Engineer: The target is a DJ-1/PfpI domain-containing protein from Sphaerotilaceae.

Target sequence: MNTPTRTVHLYLFEGFADWEAAYAVAGINTPEFQKTPGDWQVKTVAAAGANLTRSMGGLSVMPDIRLSTLFPDDSELLILPGGAGWDKGEHMEAAKKAQEFLDAGKRVAAICGATAGLARLGVLDDRQHTSNALSYLKGVEEYAGSDRYVDEPVVSDRGLLTAGGMSALDFARAIFETLDIYEPDTLEAWYQLNKTGKSAYFAKMAQAAEGR

Starting nanobody, numbered sequentially: EVQLVESGGGVVQPGGSLRLSCAASGFTLEYFNMYWYRQAAGIERELIASITFYGRINYVDSVKGRFTISRDNSENTMYLQMNSLRAEDTGLYYCAKIYTLLVILFPGLIEPYAVWGQGTLVTVSS

The predicted pose of the binder on its target:
């Protein structure tokens, strides 16, 4: 097996929302329909590194690396999932890492409560963005980005993807599109298959992949 | 274009051994789930062994302990080592590339959307 040359990093922490990045992780790690199978992988990163991390749904995950060893040049994208800790002001090391990524011209994808973490650092103030709701972000004292809030499932601006917590499927689609992991027709069929469950969309997805 | 070509079939005595090959072209075999099927005369193809892209191997009970699936990624080839062959192992052996979603969600669509080889004939007779 060839070593993947493109790595996406998923931040893990106690209580992370399992489902929010799940479509993205599965689609990046599953090569079958990708443009260039074998190029992509997801690695997990946590502040402490070596400790088991328990998701909101009770899944136990051992992180691959420590957050302090992650640098923008090592990564194509940093994904920040939601969880209750963001509302308590936790995970600021991860939010600062995300700012470092954006300052270096790299990509960040933040969903649900992670958008509040970015708001605390002023990251959202000069970028188009979304969240669970505008009122949710207005609860963050440091937030000054109201004029740039866009009420859509997912918003992209200058390397930053943001999403509301109920938009996991749209979040994954936007990630795949931004990273150019799938052909456009394959991606659209994938999205519709997962959104609707109709097997006709699998047929479209297979046809698009075979026509490459 | 995507193609699978089986080889290594032949005539063998009961208790003998054969090694089948499945050469893949048009795709990188290691990133896909790969399958061996066999078809006896007058019967539908039956799954006998599989290997997933992440390396998990499964066998049906009738071949466990006698058959070994493997792959050589540098040759883009899958193998089926068949030992202790029996008369009931006689049939046409196919390899297949089958998308994960077909197996778990849409098994009725496997035949039209899997990629099949042409098959290689194995005859076990004295």
């Amino acid at each position: 097996m060839n070593t993947p040359t493109r790595t996406v990093h998923l931040y893990l922490f106690e209580g992370f929302a399992d489902w929010e990045a799940a479509y993205a992780v599965a689609g990046i790690n599953t090569p079958e329909f990708q443009k260039t199978p074998g190029d992509w992988q997801v690695k997990t990163v946590a502040a402490a590194g070596a400790n088991l991390t328990r998701s909101m749904g009770g899944l136990s995950v051992m992180p691959d690396i420590r957050l302090s060893t992650l640098f923008p040049d090592d990564s194509e994208l940093l994904i920040l999932p939601g969880g209750a800790g963001w509302d308590k002001g936790e995970h600021m090391e991860a939010a600062k890492k995300a700012q470092e990524f954006l300052d270096a011209g790299k990509r960040v994808a933040a969903i649900c409560g992670a958008t509040a973490g970015l708001a605390r650092l002023g990251v959202l103030d000069d970028r188009q963005h979304t969240s669970n709701a505008l009122s949710y972000l207005k609860g963050v004292e440091e937030y000054a980005g109201s004029d740039r809030y866009v009420d859509e499932p997912v918003v992209s601006d200058r390397g930053l993807l943001t999403a509301g917590g109920m938009s996991a499927l749209d979040f994954a689609r936007a990630i795949f599109e931004t990273l150019d992991i799938y052909e456009p027709d394959t991606l659209e069929a994938w999205y519709q298959l997962n959104k609707t469950g109709k097997s006709a969309y699998f047929a479209k997805m297979a046809q698009a992949a075979e026509g490459r | 274009e995507v193609q699978l070509v089986e080889s290594g079939g032949g005539v063998v005595q009961p208790g003998g051994s054969l090694r089948l090959s499945c050469a893949a072209s048009g795709f990188t075999l290691e990133y896909f789930n790969m399958y061996w099927y066999r078809q006896a005369a007058g019967i539908e193809r039956e799954l006998i062994a599989s290997i997933t892209f992440y390396g998990r191997i499964n066998y049906v009970d009738s071949v466990k302990g006698r058959f070994t699936i493997s792959r050589d990624n540098s040759e883009n080839t899958m193998y089926l080592q068949m030992n202790s062959l029996r008369a009931e192992d006689t049939g046409l052996y196919y390899c297949a590339k089958i998308y994960t979603l077909l197996v778990i969600l849409f098994p009725g669509l496997i035949e039209p959307y899997a990629v099949w080889g042409q098959g290689t004939l194995v005859t076990v007779s004295s």

Analyst: The structures and binding effects discussed here, however plausible, are predictions rather than measurements.

Engineer: What happens with Glu30→Tyr and Tyr113→Arg in the binder?

Analyst: Glu30 touches target Met1 and hydrogen-bonds to its backbone, while Tyr113 lies against target Phe202, Ala203 and Ala206. Computed binding goes down sharply, so the starting design remains the reference. No reliable pose emerges. Arginine may suit that nonpolar helical patch poorly, but either swap could be responsible.

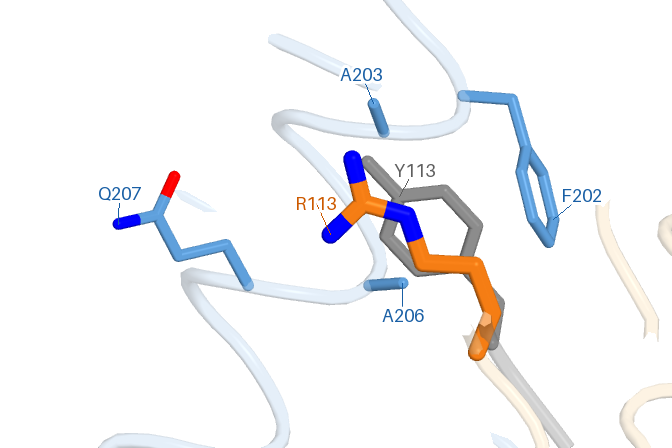
Tyr113→Arg beside target Phe202, Ala203 and Ala206, with the old side chain gray, the new one orange and target residues blue. Each close-up shows one of several predicted models, with close polar atoms joined by dashes; the text follows the consensus of the predictions, so the two can differ.

Engineer: How about Phe53→Val with Leu102→Val?

Analyst: Phe53, in CDR2, rests on target Thr30 and Pro31, and Leu102, in CDR3, meets target Phe202. This candidate is predicted to bind far worse and cannot be placed with confidence. The shorter valines may fail to reach those surfaces.

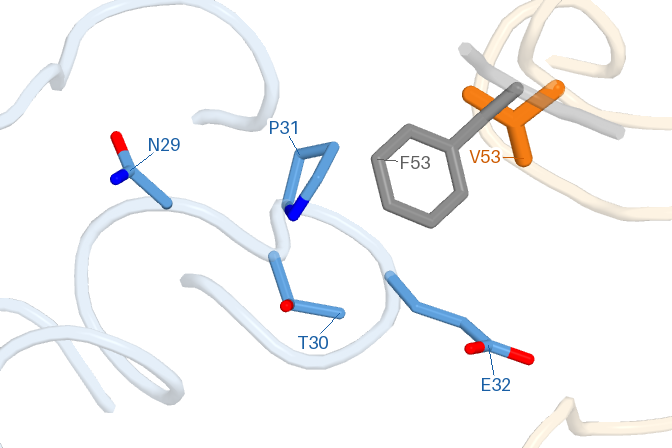
Phe53→Val near target Thr30, Pro31 and Glu32.

Engineer: And Phe53→Tyr with Tyr113→Leu?

Analyst: The original rings cover target Thr30 and Pro31 on one side, and Phe202, Ala203 and Ala206 on the other. Predicted binding is stronger, and this becomes the reference. Tyr53 keeps Pro31, Leu113 keeps Phe202 and Ala203, and binder Tyr99 gains contact with Ala206. The smaller leucine may make room for Tyr99, though neither swap is isolated.

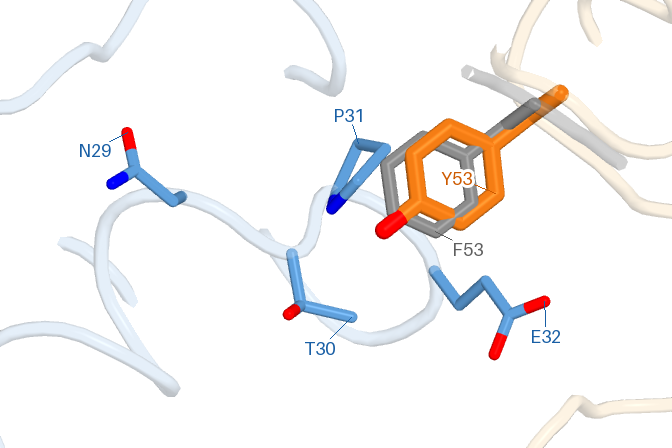
Phe53→Tyr near target Thr30, Pro31 and Glu32.

Engineer: What do Glu30→Arg and Tyr99→Pro do?

Analyst: Glu30 hydrogen-bonds to target Met1. Tyr99, in CDR3, spans target Glu32, Phe33, Phe202, Ala206 and Glu210, hydrogen-bonding to the last. The pair is expected to reduce affinity greatly and is dropped. Arg30 still touches Met1, but both hydrogen bonds disappear, and Pro99 reaches only Phe33 and Phe202. Those losses probably matter, and proline may also distort the loop.

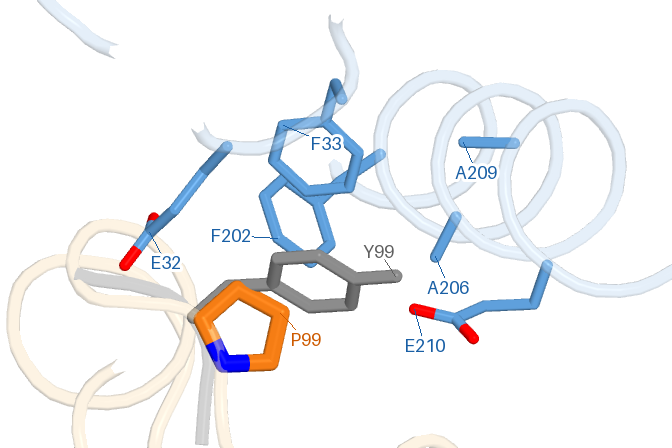
Tyr99→Pro among target Glu32, Phe33, Phe202, Ala206 and Glu210.

Engineer: What about Phe32→Ile with Phe106→Ile?

Analyst: Phe32, in CDR1, leans on target Glu32, while Phe106, in CDR3, sits against target Leu193, Ser199 and Phe202. Predicted binding is much weaker, so the reference stands. The bound arrangement is uncertain. Isoleucine may cover Phe106's patch less well than a broad ring, or fit poorly in CDR1.

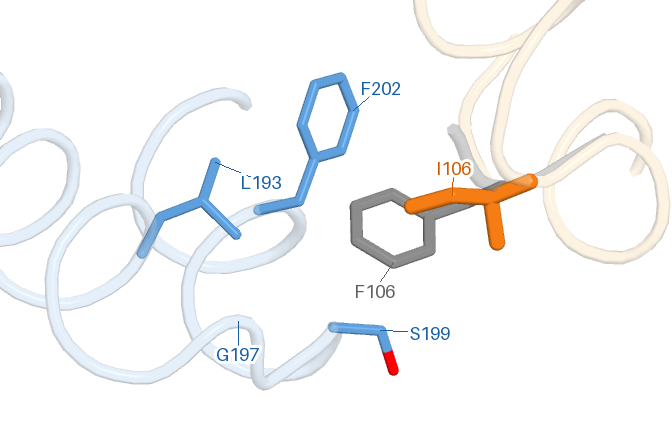
Phe106→Ile, overlaid on the reference pose, with target Leu193, Ser199 and Phe202.

Engineer: Suppose the swaps are Tyr53→Gln and Tyr99→Ile.

Analyst: Tyr53 touches target Pro31, and Tyr99 bridges the target's Glu32 loop and Phe202 helix. This combination is predicted to be very harmful, and neither swap is kept. Without a dependable pose, I can only infer that one or both aromatic surfaces are missed, perhaps along with the hydrogen bond to target Glu210.

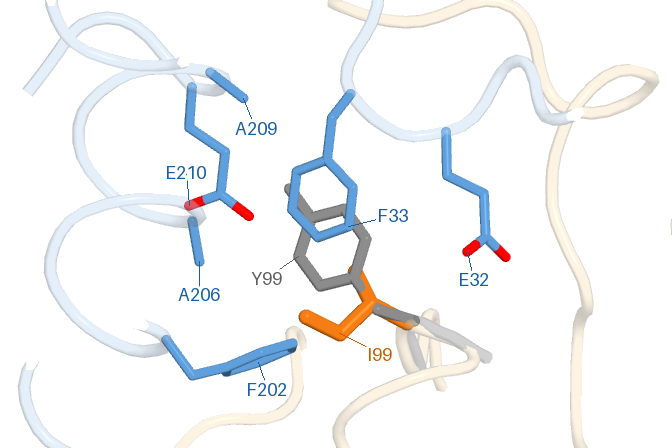
Tyr99→Ile, overlaid on the reference pose, with target Glu32, Phe33, Phe202 and Glu210.

Engineer: And Tyr99→Arg with Phe106→Thr?

Analyst: Both rings contact target Phe202, with Tyr99 also reaching Glu210 and Phe106 reaching Leu193. Computed binding goes down steeply, leaving the reference unchanged. No trustworthy pose results. Arginine could in principle pair with Glu210, but two polar replacements probably sacrifice too much hydrophobic packing.

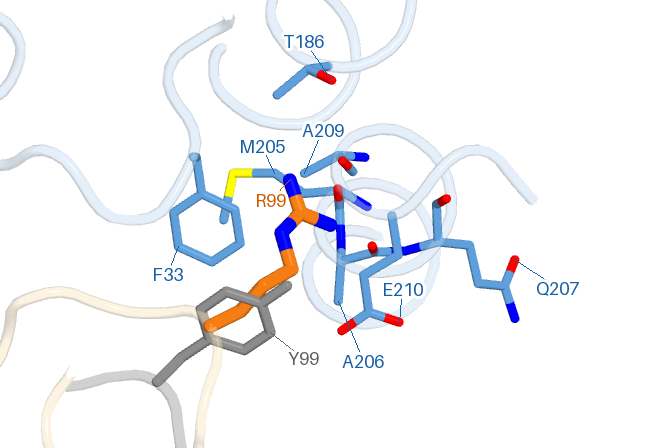
Tyr99→Arg, overlaid on the reference pose, with target Phe33, Ala206 and Glu210.

Engineer: What does Leu102→Phe do alone?

Analyst: Leu102's partner is target Phe202. The candidate is predicted to bind much worse and is set aside. Its contacts cannot be assigned reliably. Since both side chains are hydrophobic, the likely problem is the ring's bulk or shape.

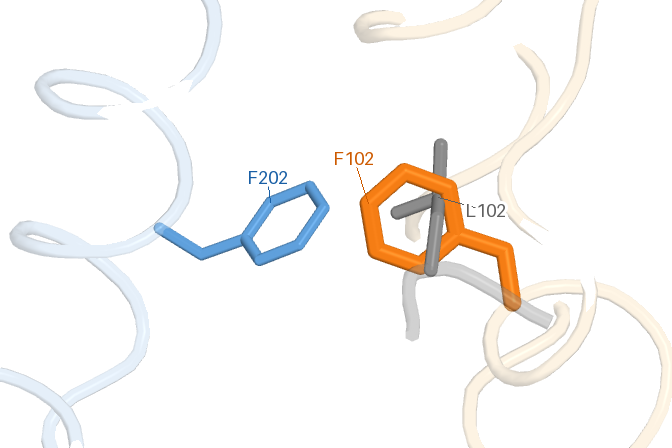
Leu102→Phe, overlaid on the reference pose, with target Phe202.

Engineer: And Phe32→Met alone?

Analyst: Binder Phe32 lies against target Glu32. The swap is expected to enhance affinity and joins the reference. Met32 keeps that contact, and binder Tyr53 now touches Glu32 too. Flexible methionine may let the neighboring loops settle more closely on the target.

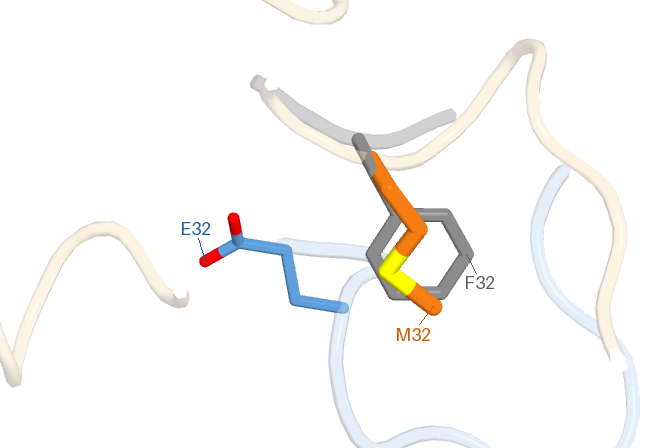
Binder Phe32→Met beside target Glu32.

Engineer: What comes of Met32→Phe with Leu113→Tyr?

Analyst: Met32 meets target Glu32, and Leu113 meets target Phe202 and Ala203. Predicted binding is weaker, so Met32 and Leu113 stay. The restored rings keep those partners, but three binder residues lose target contacts: Val2 with Glu210, Tyr53 with Glu32, and Tyr99 with Ala206. The extra bulk may hold these neighbors away. Phe32 already compares unfavorably with methionine, so Tyr113's share is unclear.

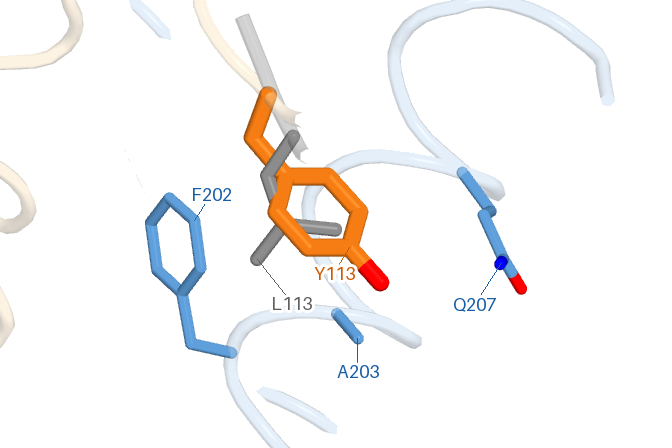
Leu113→Tyr beside target Phe202, Ala203 and Gln207.

Engineer: How do Thr100→Glu and Pro112→Glu fare?

Analyst: Both are in CDR3. Thr100 hydrogen-bonds to target Glu32 through backbone and side chain, while Pro112 has no lasting target contact. Computed binding goes up, making this the reference. Glu100 retains only the backbone bond, and Glu112 finds no steady partner. Binder Leu101 gains target Phe33, while binder Asn33 loses its hydrogen bond to Glu32 and Tyr53 loses its contact there. These contacts do not readily explain the gain, especially with a new acid near Glu32.

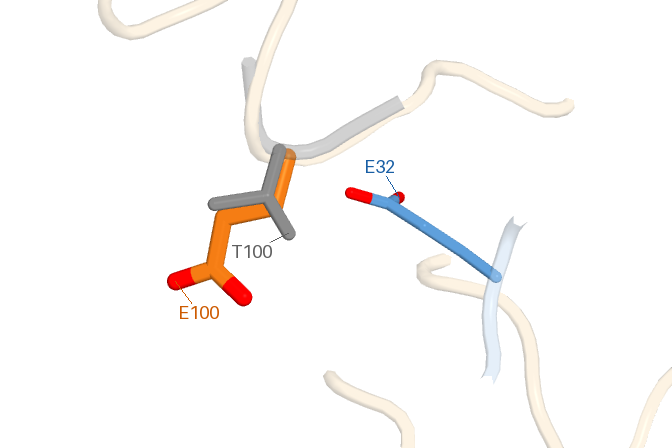
Thr100→Glu beside target Glu32.

Engineer: What about Glu100→Lys with Leu102→Met?

Analyst: Glu100's backbone bonds to target Glu32, and Leu102 rests on target Phe202. A large reduction in affinity is expected, so the reference holds. The candidate has no convincing placement. Methionine may not reproduce leucine's fit, although the charge reversal could also contribute.

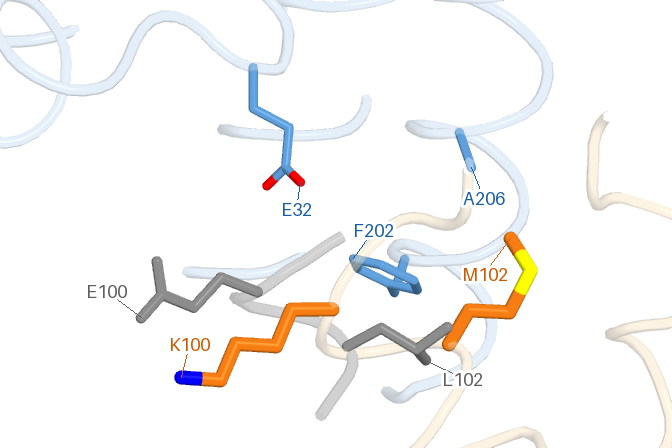
Leu102→Met and Glu100→Lys with target Glu32, Phe202 and Ala206.

Engineer: And Leu102→Thr by itself?

Analyst: The contact at stake is again with target Phe202. This swap is predicted to be very harmful, and leucine stays. Thr102 still touches Phe202, but binder Tyr99 loses that ring and binder Leu101 loses target Phe33. Leucine's size and shape may support the surrounding packing, which would fit the results with phenylalanine, valine and methionine too.

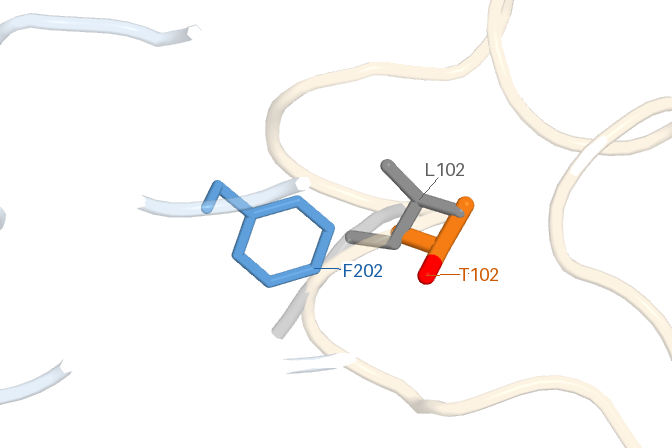
Leu102→Thr beside target Phe202.

Engineer: What follows from Tyr31→Met with Glu100→Arg?

Analyst: Tyr31, in CDR1, covers target Pro31, Pro37 and Gly38, and Glu100 makes its backbone bond to target Glu32. The candidate is predicted to bind worse and is not carried forward. Met31 and Arg100 preserve those contacts, leaving the cause unclear. A flat ring may suit the prolines better, or the charge change may be costly.

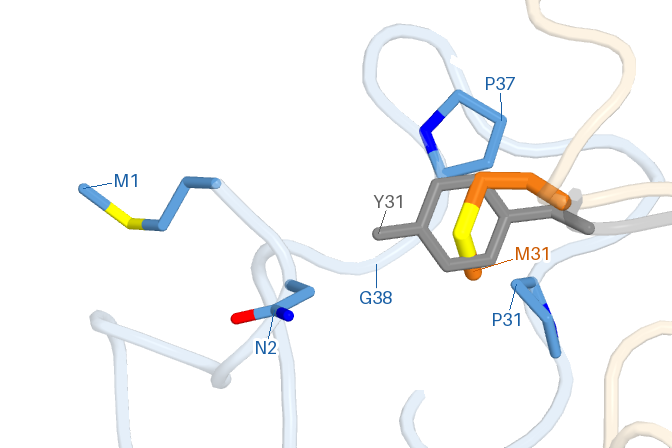
Binder Tyr31→Met near target Pro31, Pro37 and Gly38.

Engineer: And Met32→Pro with Glu100→Arg?

Analyst: Both old residues engage target Glu32, Met32 by packing and Glu100 through its backbone. Computed binding goes down a long way, and the reference is retained. Arg100 keeps the backbone bond, but binder Pro32 has no consistent target contact. Proline may lack the reach or bend CDR1, though its effect is not separated from arginine's.

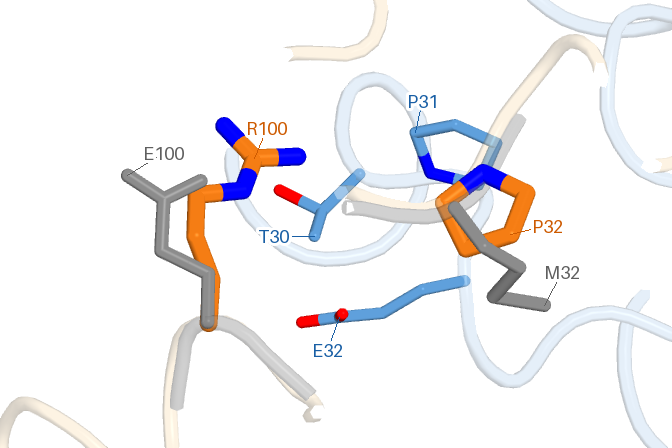
Glu100→Arg and Met32→Pro with target Thr30, Pro31 and Glu32.

Engineer: Which design comes out best overall?

Analyst: The one carrying Phe32→Met, Phe53→Tyr, Thr100→Glu, Pro112→Glu and Tyr113→Leu. It is predicted to bind far better than the start, with a confidently modeled interface.

Final sequence: EVQLVESGGGVVQPGGSLRLSCAASGFTLEYMNMYWYRQAAGIERELIASITYYGRINYVDSVKGRFTISRDNSENTMYLQMNSLRAEDTGLYYCAKIYELLVILFPGLIEELAVWGQGTLVTVSS

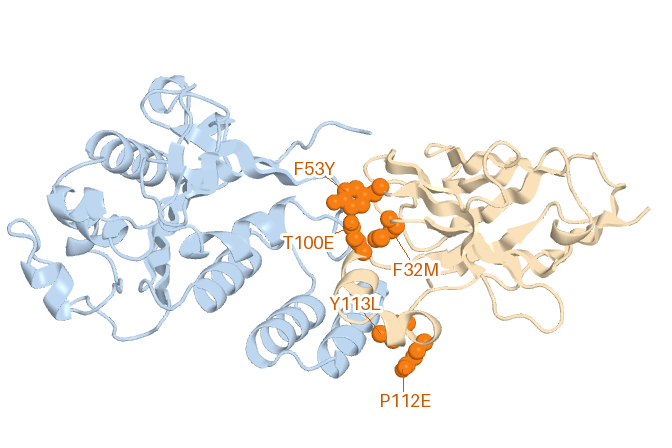
The whole final complex, with the target pale blue, the binder pale orange and side chains that differ from the start as orange spheres.

Engineer: So what does this target want from a binder?

Analyst: The predictions favor gripping two target regions, the helical face around Phe202 and the loop around Pro31 and Glu32. On the helix, they favor hydrophobic packing from binder Leu101, Leu102, Phe106 and Leu113. Binder Tyr99 bridges both regions with its ring and hydrogen-bonds to target Glu210, which also forms a salt bridge with binder Lys97.

On the loop, they favor aromatic binder Tyr31 and Tyr53 against target Pro31, flexible Met32 against target Glu32, and backbone hydrogen bonds to Glu32 from binder positions 100 and 101. The binder's glutamates at 100 and 112 are supported only as a pair, as are Tyr53 and Leu113.

The clearest thing to avoid is replacing binder Leu102, where both a larger ring and a smaller polar side chain greatly weaken predicted binding. The predictions also disfavor losing the rings at binder positions 31, 53, 99 and 106, adding proline at 32 or 99, and placing positive charge at 100 or 113, though those warnings all rest on paired swaps.